# Fitting a nanobody to a Gracilibacillus glutaredoxin domain

A phenylalanine sits at the heart of this site, at the end of a loop that leads from a helix into a strand. It belongs to our target, a glutaredoxin domain-containing protein from Gracilibacillus, and the binder is a nanobody. Every structure and binding effect here is computed, and nothing is measured.

Target: MEKQQIDIYISNNCNESNEAIDYLTQRNIDFSIKNISQHKEYLYELHQQEIYITPAIIIDKNHQILGFQQNKITELIKA

Starting nanobody: QVQLQESGGGLVQAGGSLRLSCAASGNTSGINAMGWYRQAPGKEREFVAAIDTSGNTAYADSVKGRFTISRDNAKNTVYLQMNSLKPEDTAVYYCASTYPGYWGQGTQVTVSS

Here is the predicted structure of the unmutated complex.
């Protein structure tokens, strides 16, 4: 039906963020990158949602996966 | 169907530079994130860098500061500028797109000491 909108918030020097990007790519899940180390507005977006870790995957602006959690990606994101 | 074609690999001495290109063709209308991965003999494939259509980037720690990913959205082409190359960067470099999840055939980069 509609494609899910997937935003992944990442930080530099974060292996878990890189693992999440790799996993999403392997699963054919398209995404937009929001790098908090490059653009502080993305950090503010996370803090407004009381999220303090990366990676954070936001699905359709209402579901959140905090950290790299393969099982939640499989559950919440339908490729 | 989307086709990805890497180019720009070759043999270079340590400290040198190469620029890789990845051209996407075919039905490219759904492609947002594209990236580079590499695999050295006897090792697992390793994430190198990714970029989306808005120009947001991510880099593996091992290449940060030396490699720069960029893209030309009009051409659906992604570039990897590799500077200060080390023998440890020797690998086959693959371009990948998340939609529809295709990988290119790879381009060999060999860095001699």
């Amino acid at each position: 039906m509609e494609k899910q909108q997937i935003d992944i918030y990442i930080s530099n020097n974060c292996n878990e963020s890189n693992e999440a990007i790799d996993y999403l790519t392997q699963r054919n899940i398209d995404f937009s990158i929001k790098n908090i180390s490059q653009h502080k507005e993305y950090l503010y977006e996370l803090h407004q949602q009381e999220i303090y870790i990366t990676p954070a995957i936001i699905i359709d602006k209402n579901h959140q996966i905090l950290g790299f959690q393969q099982n939640k990606i499989t559950e919440l994101i339908k490729a | 169907q989307v086709q990805l074609q890497e180019s720009g690999g070759g043999l270079v001495q340590a400290g040198g530079s190469l620029r890789l290109s990845c051209a996407a063709s075919g039905n490219t209308s759904g492609i947002n994130a594209m990236g580079w991965y590499r695999q050295a003999p006897g090792k697992e494939r390793e994430f190198v860098a990714a970029i989306d259509t808005s120009g947001n980037t991510a880099y593996a720690d091992s290449v940060k500061g030396r490699f720069t990913i960029s893209r030309d959205n009009a051409k659906n082409t992604v570039y990897l500028q590799m500077n200060s190359l080390k023998p440890e960067d020797t690998a086959v470099y693959y371009c990948a797109s998340t939609y529809p999840g295709y990988w290119g055939q790879g381009t060999q980069v060999t860095v001699s000491s």

Numbering runs sequentially along each chain, with no antibody scheme. Residues belong to the nanobody unless labelled as the target's. Each mutant is built on the running best and compared with it, beginning with the starting design.

## 1. A50I

Problem: A50, in CDR2, only grazes target I21 and I33. What does A50I do?

Solution: It is predicted to destabilize the complex, and no reliable pose emerges. Isoleucine matches these greasy neighbors chemically, but there may be no room for it.

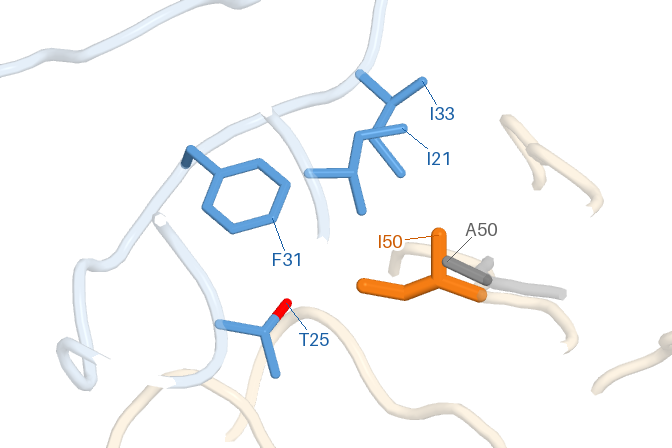
A50I is shown by target I21, F31 and I33, with the old side chain gray, the new one orange and the target blue. Only one of the repeated predictions is pictured each time, with dashes for its possible hydrogen bonds; only those that persist from model to model count as bonds in the text.

## 2. G30D and Y59W

Problem: G30 in CDR1 brushes target D30, and Y59 in CDR2 brushes target N18. How do G30D and Y59W fare?

Solution: The pair is predicted to destabilize the complex, leaving its geometry uncertain. Repulsion between aspartates or tryptophan's bulk could be responsible.

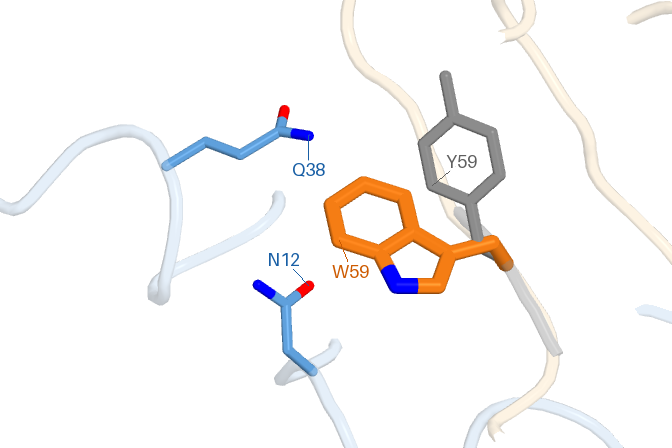
Y59W appears with target N12 and Q38.

## 3. N56I and Y59T

Problem: N56, in CDR2, rests against target I33 and hydrogen-bonds to its backbone, while Y59 skims target N18. What about N56I with Y59T?

Solution: Predicted stability falls, and the nanobody has no clear placement. Isoleucine's side chain cannot hydrogen-bond, a plausible cost, though Y59T may contribute.

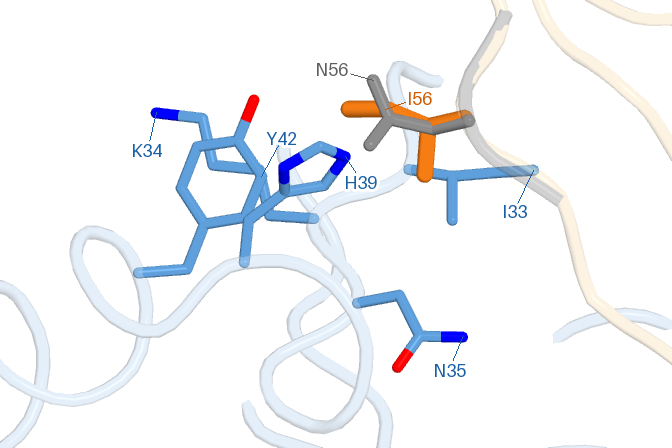
N56I appears with target I33, N35 and Y42.

## 4. A58S and P100R

Problem: A58 in CDR2 lightly touches target I10 and I21, and P100 in CDR3 grazes target N28. What follows from A58S and P100R?

Solution: Together they are predicted to destabilize the complex, with no trustworthy pose. A hydroxyl may sit poorly between two isoleucines, but this mutant cannot separate the mutations.

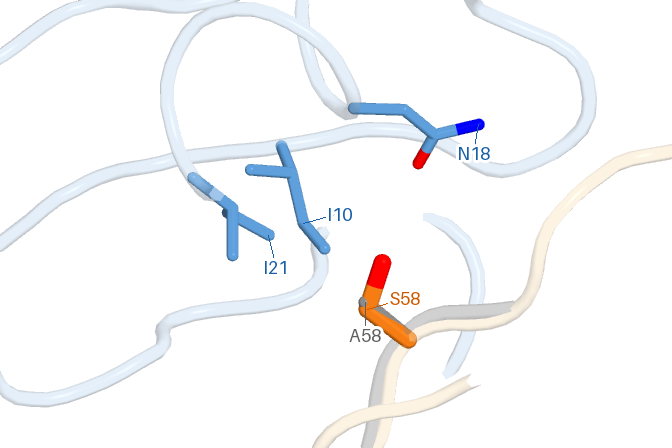
A58S appears with target I10, N18 and I21.

## 5. I51Y and T57K

Problem: In CDR2, I51 brushes target I33, while T57 hydrogen-bonds to target Q38 and, through its backbone, to target N35. How do I51Y and T57K compare?

Solution: The prediction is a less stable complex of uncertain shape. Lysine may overshoot threonine's short hydrogen bond, or tyrosine may crowd the loop.

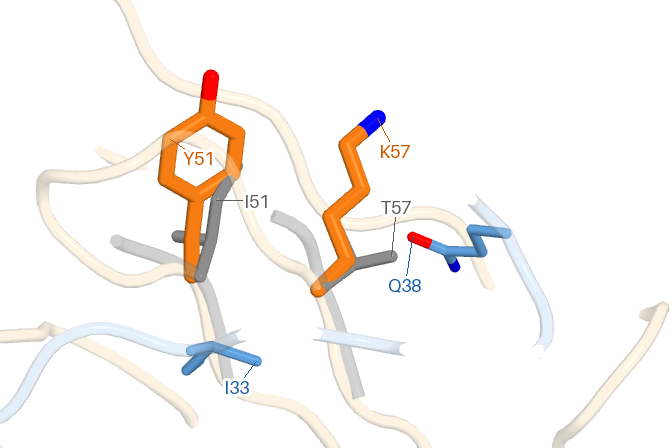
T57K and I51Y appear with target I33 and Q38.

## 6. N32V and A96H

Problem: N32, in CDR1, hydrogen-bonds to target D30, F31 and S32, while A96 in CDR3 skims target T25. What happens with N32V and A96H?

Solution: This mutant is predicted to destabilize the complex and lacks a dependable pose. Valine has no amide for hydrogen bonding, and histidine adds bulk, so either could matter.

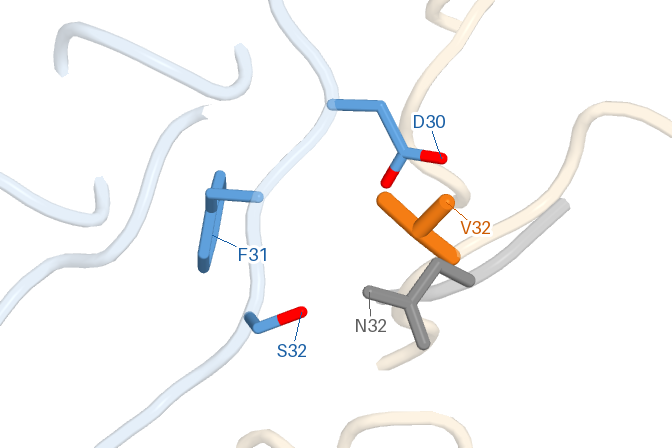
N32V appears with target D30, F31 and S32.

## 7. A58Y and Y99F

Problem: A58 grazes target I10 and I21, and Y99 in CDR3 leans on target D30. What do A58Y and Y99F bring?

Solution: Destabilization is predicted, with the docking unresolved. The new ring at 58 may not fit, or the hydroxyl at 99 may be missed.

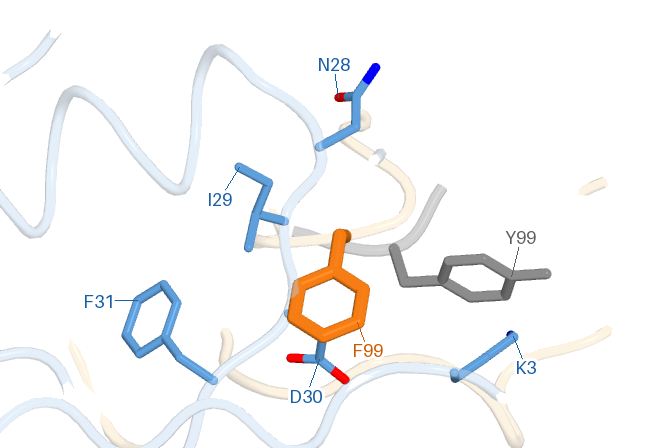
Y99F appears with target K3, N28 and D30.

## 8. G30K and T98L

Problem: G30 brushes target D30. T98, in CDR3, hydrogen-bonds to that aspartate and nestles against target T25 and F31. What about G30K with T98L?

Solution: They are predicted to destabilize the complex, and no convincing pose appears. Lysine could in principle pair with the aspartate, but both mutations add bulk where space may be short.

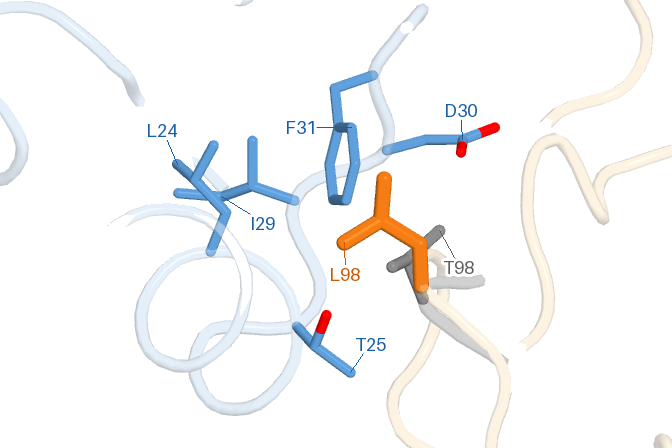
T98L appears with target T25, D30 and F31.

## 9. N32L

Problem: N32 bonds to target S32 and the target F31 backbone, while its own backbone reaches target D30. What does N32L do alone?

Solution: The complex is predicted to lose stability, and its arrangement is unclear. Leucine is about asparagine's size, which suggests that the polar amide is what counts.

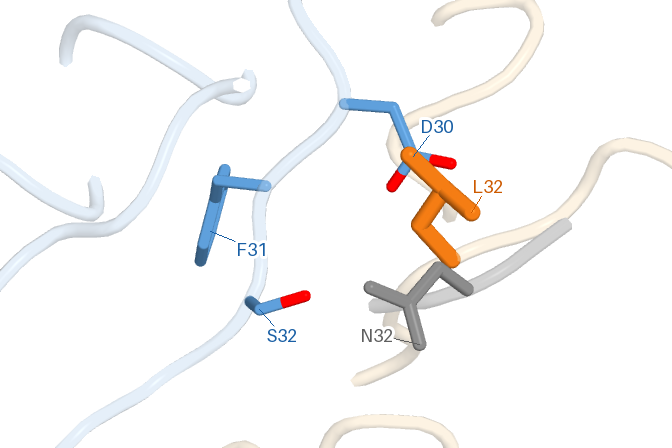
N32L appears with target D30, F31 and S32.

## 10. Y59S and T98S

Problem: Y59 skims target N18, and T98 contacts target T25, D30 and F31. How do Y59S and T98S fare?

Solution: The pair is predicted to stabilize the complex and becomes the running best. S59 still only grazes target N18. S98 stays against target T25 and F31, trading the hydrogen bond with target D30 for one with the target I29 backbone. Y99 gains contact with target N28, although N32 and A33 lose their backbone bonds to target D30. A smaller residue at 98 may let CDR3 settle closer, but Y59S could share the credit.

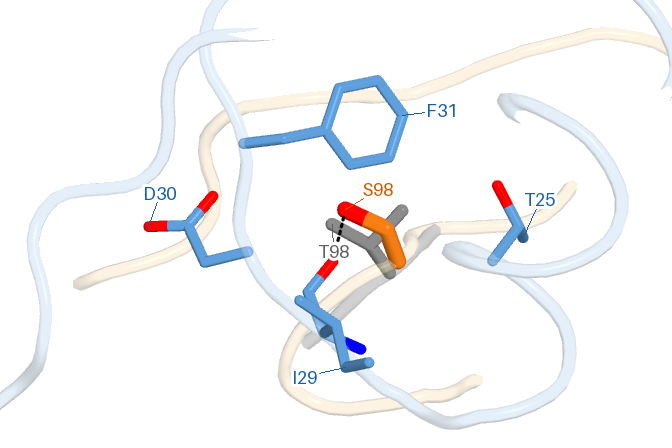
T98S appears with target T25, I29, D30 and F31.

## 11. P100R

Problem: P100 now has no steady contact with the target. What does P100R do by itself?

Solution: It is predicted to stabilize the complex, and we carry it forward. R100 only brushes target N28, which Y99 lets go. However, the backbones of N32 and A33 regain target D30, and the G30 backbone bonds to target K3. The benefit looks indirect, perhaps from releasing proline's constraint on the loop. Mutant 4's loss may therefore reflect A58S or its different background.

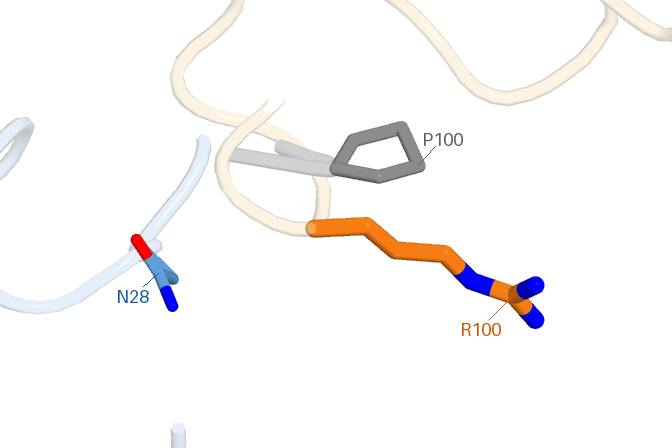
P100R appears with target N28.

## 12. G30D and G101K

Problem: G30 has its backbone bond to target K3, and G101 in CDR3 grazes target N28. What follows from G30D with G101K?

Solution: A large destabilization is predicted, without a reliable pose. Both mutations remove glycines, whose flexibility the loops may need, and the aspartate could also repel target D30.

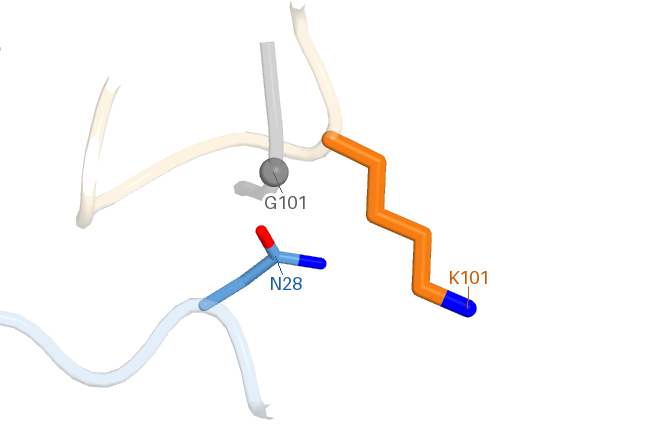
G101K appears with target N28.

## 13. S59Y and S98K

Problem: S59 brushes target N18, while S98 now hydrogen-bonds to target T25 and rests on target F31. What about S59Y and S98K?

Solution: They are predicted to destabilize the complex sharply. The restored Y59 only skims target N18. K98 lies against target N28 and D30, close to the like charge of target K3, and Y99 loses target D30. Repulsion and crowding at 98 are likely causes, though the tyrosine may contribute.

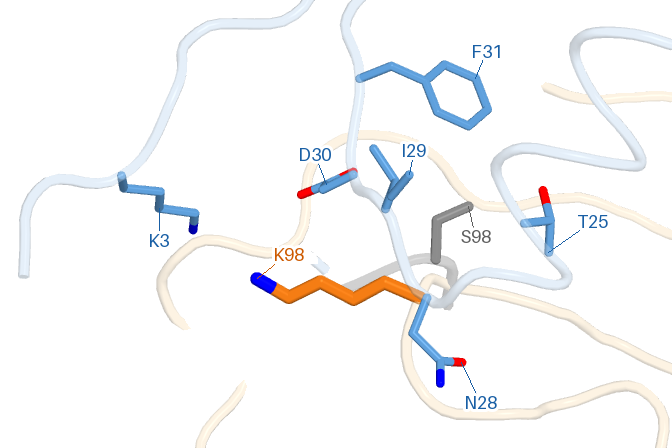
S98K appears with target K3, N28 and D30.

## 14. N56F

Problem: N56 sits against target I33 and Y42, hydrogen-bonding to the tyrosine. How does N56F compare?

Solution: Predicted stability drops steeply, and no clear pose remains. Phenylalanine might seem suited to these neighbors, but it is bulkier and gives up the amide's hydrogen bonding.

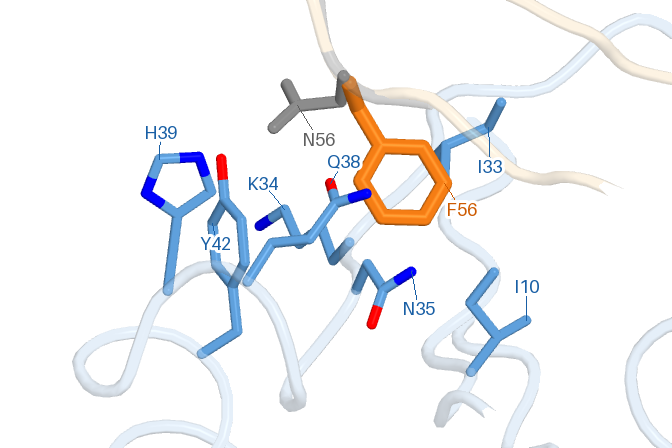
N56F appears with target I33, H39 and Y42.

## 15. Y99I

Problem: Y99 lies against target D30. What does Y99I do?

Solution: This mutation is predicted to destabilize the complex greatly, leaving the placement uncertain. Branched, nonpolar isoleucine probably replaces tyrosine's flat ring and hydroxyl poorly, though one contact hardly explains so large a loss.

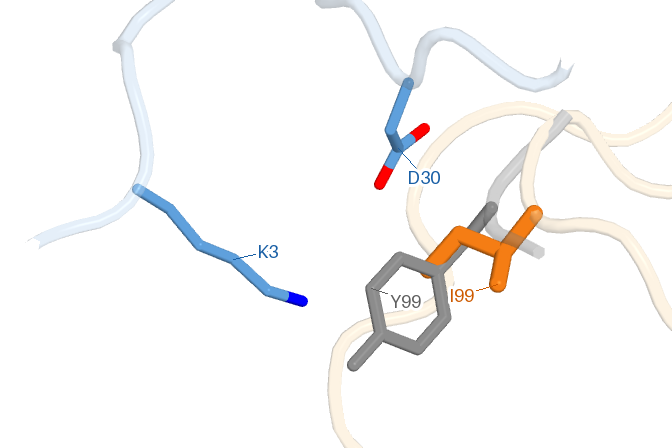
Y99I appears with target K3 and D30.

## 16. S29G and S98G

Problem: S29, in CDR1, has no steady target contact, while S98 touches target T25 and F31. What happens with S29G and S98G?

Solution: The mutant is predicted to stabilize the complex and takes over as the running best. G29 remains out of steady contact, while G98 forms a backbone-to-backbone hydrogen bond with target I29. Losing the side chain may let the two backbones meet, although an indirect effect of S29G remains possible.

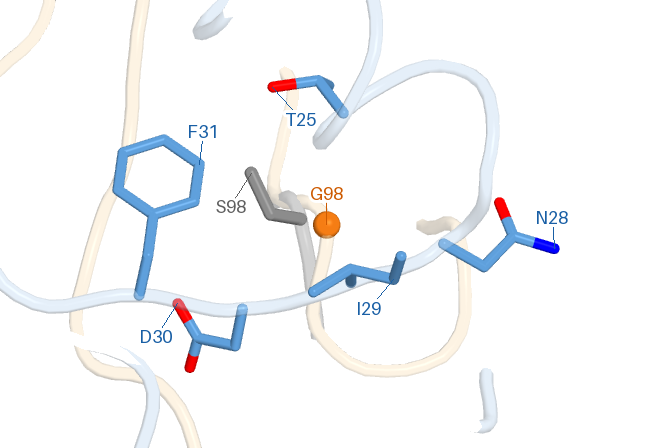
S98G appears with target T25, I29 and F31.

## 17. I51E and D52Y

Problem: I51 grazes target I33, and its CDR2 neighbor D52 hydrogen-bonds to that residue's backbone. What do I51E and D52Y bring?

Solution: Strong destabilization is predicted, with no dependable pose. Tyrosine probably cannot reproduce aspartate's short bond, and glutamate puts charge at a position that usually faces the nanobody's core.

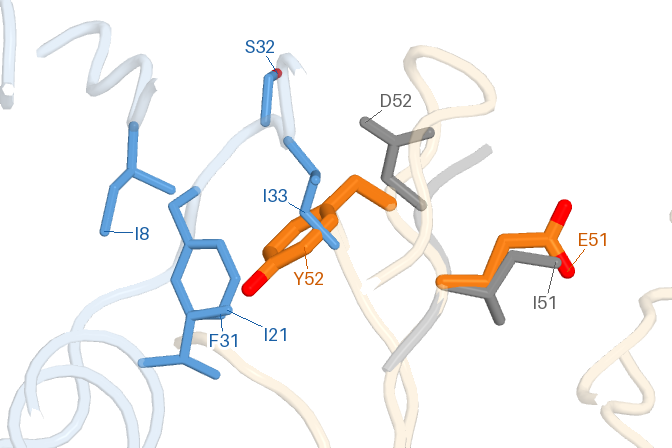
D52Y and I51E appear with target F31, S32 and I33.

## 18. N32D and N56D

Problem: N32 hydrogen-bonds to target D30, F31 and S32, and N56 to target I33 and Y42. How do N32D and N56D fare?

Solution: They are predicted to destabilize the complex severely. The pose changes, and neither aspartate holds a steady target contact. Aspartate keeps asparagine's shape but adds charge and cannot donate a side-chain hydrogen bond, which one or both positions may need.

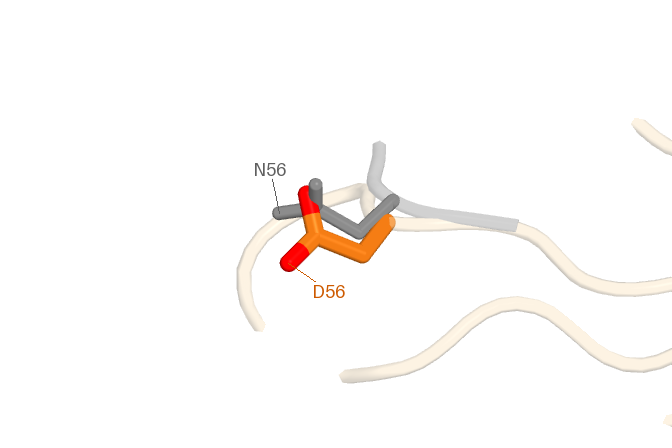
N56D is shown with the old binder laid onto the new pose and no target residue close enough to draw.

## 19. N56L and R100L

Problem: N56 bonds to target I33 and Y42, while R100 skims target M1 and N28. What about N56L with R100L?

Solution: The complex is predicted to be far less stable, and its geometry is unresolved. Losing the amide fits the other mutants at 56, though R100L may add to the cost.

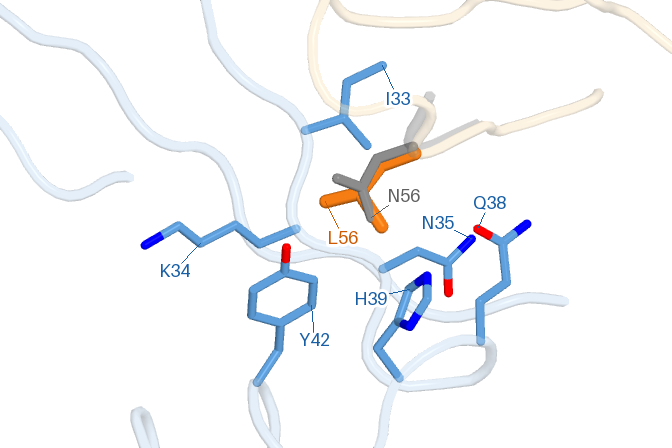
N56L appears with target I33, H39 and Y42.

## What this target wants

The overall best is mutant 16, which differs from the start by S29G, Y59S, T98G and P100R. It is predicted to form a far more stable complex, with moderate confidence in the modelled interface.

Final nanobody: QVQLQESGGGLVQAGGSLRLSCAASGNTGGINAMGWYRQAPGKEREFVAAIDTSGNTASADSVKGRFTISRDNAKNTVYLQMNSLKPEDTAVYYCASGYRGYWGQGTQVTVSS

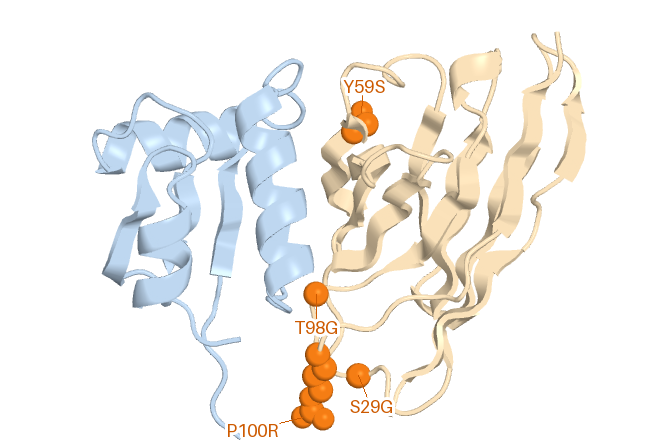
The final complex shows the target in pale blue, the nanobody in pale orange and the changed side chains as orange spheres.

The predictions favor a binder that hydrogen-bonds along the target's loop and strand, from I29 to I33. That means asparagine at 32 and 56, tyrosine at 99 against target D30, and probably the short polar D52 and T57. Framework residues Y37 and F47 cover the target helix around I21, D22 and T25, while D61 and K64 reach target N13, though none of these is varied here.

Small residues appear to suit the rest: glycine or serine at 98, glycine at 30, alanine at 50 and 58, and perhaps serine at 59. Apart from position 50, that evidence comes from paired mutations. At 100, arginine is favored over proline in the one direct comparison.

The predictions argue against replacing the two asparagines with greasy or acidic residues, adding bulk at lightly touching positions such as 50, and placing a lysine at 98 near target K3.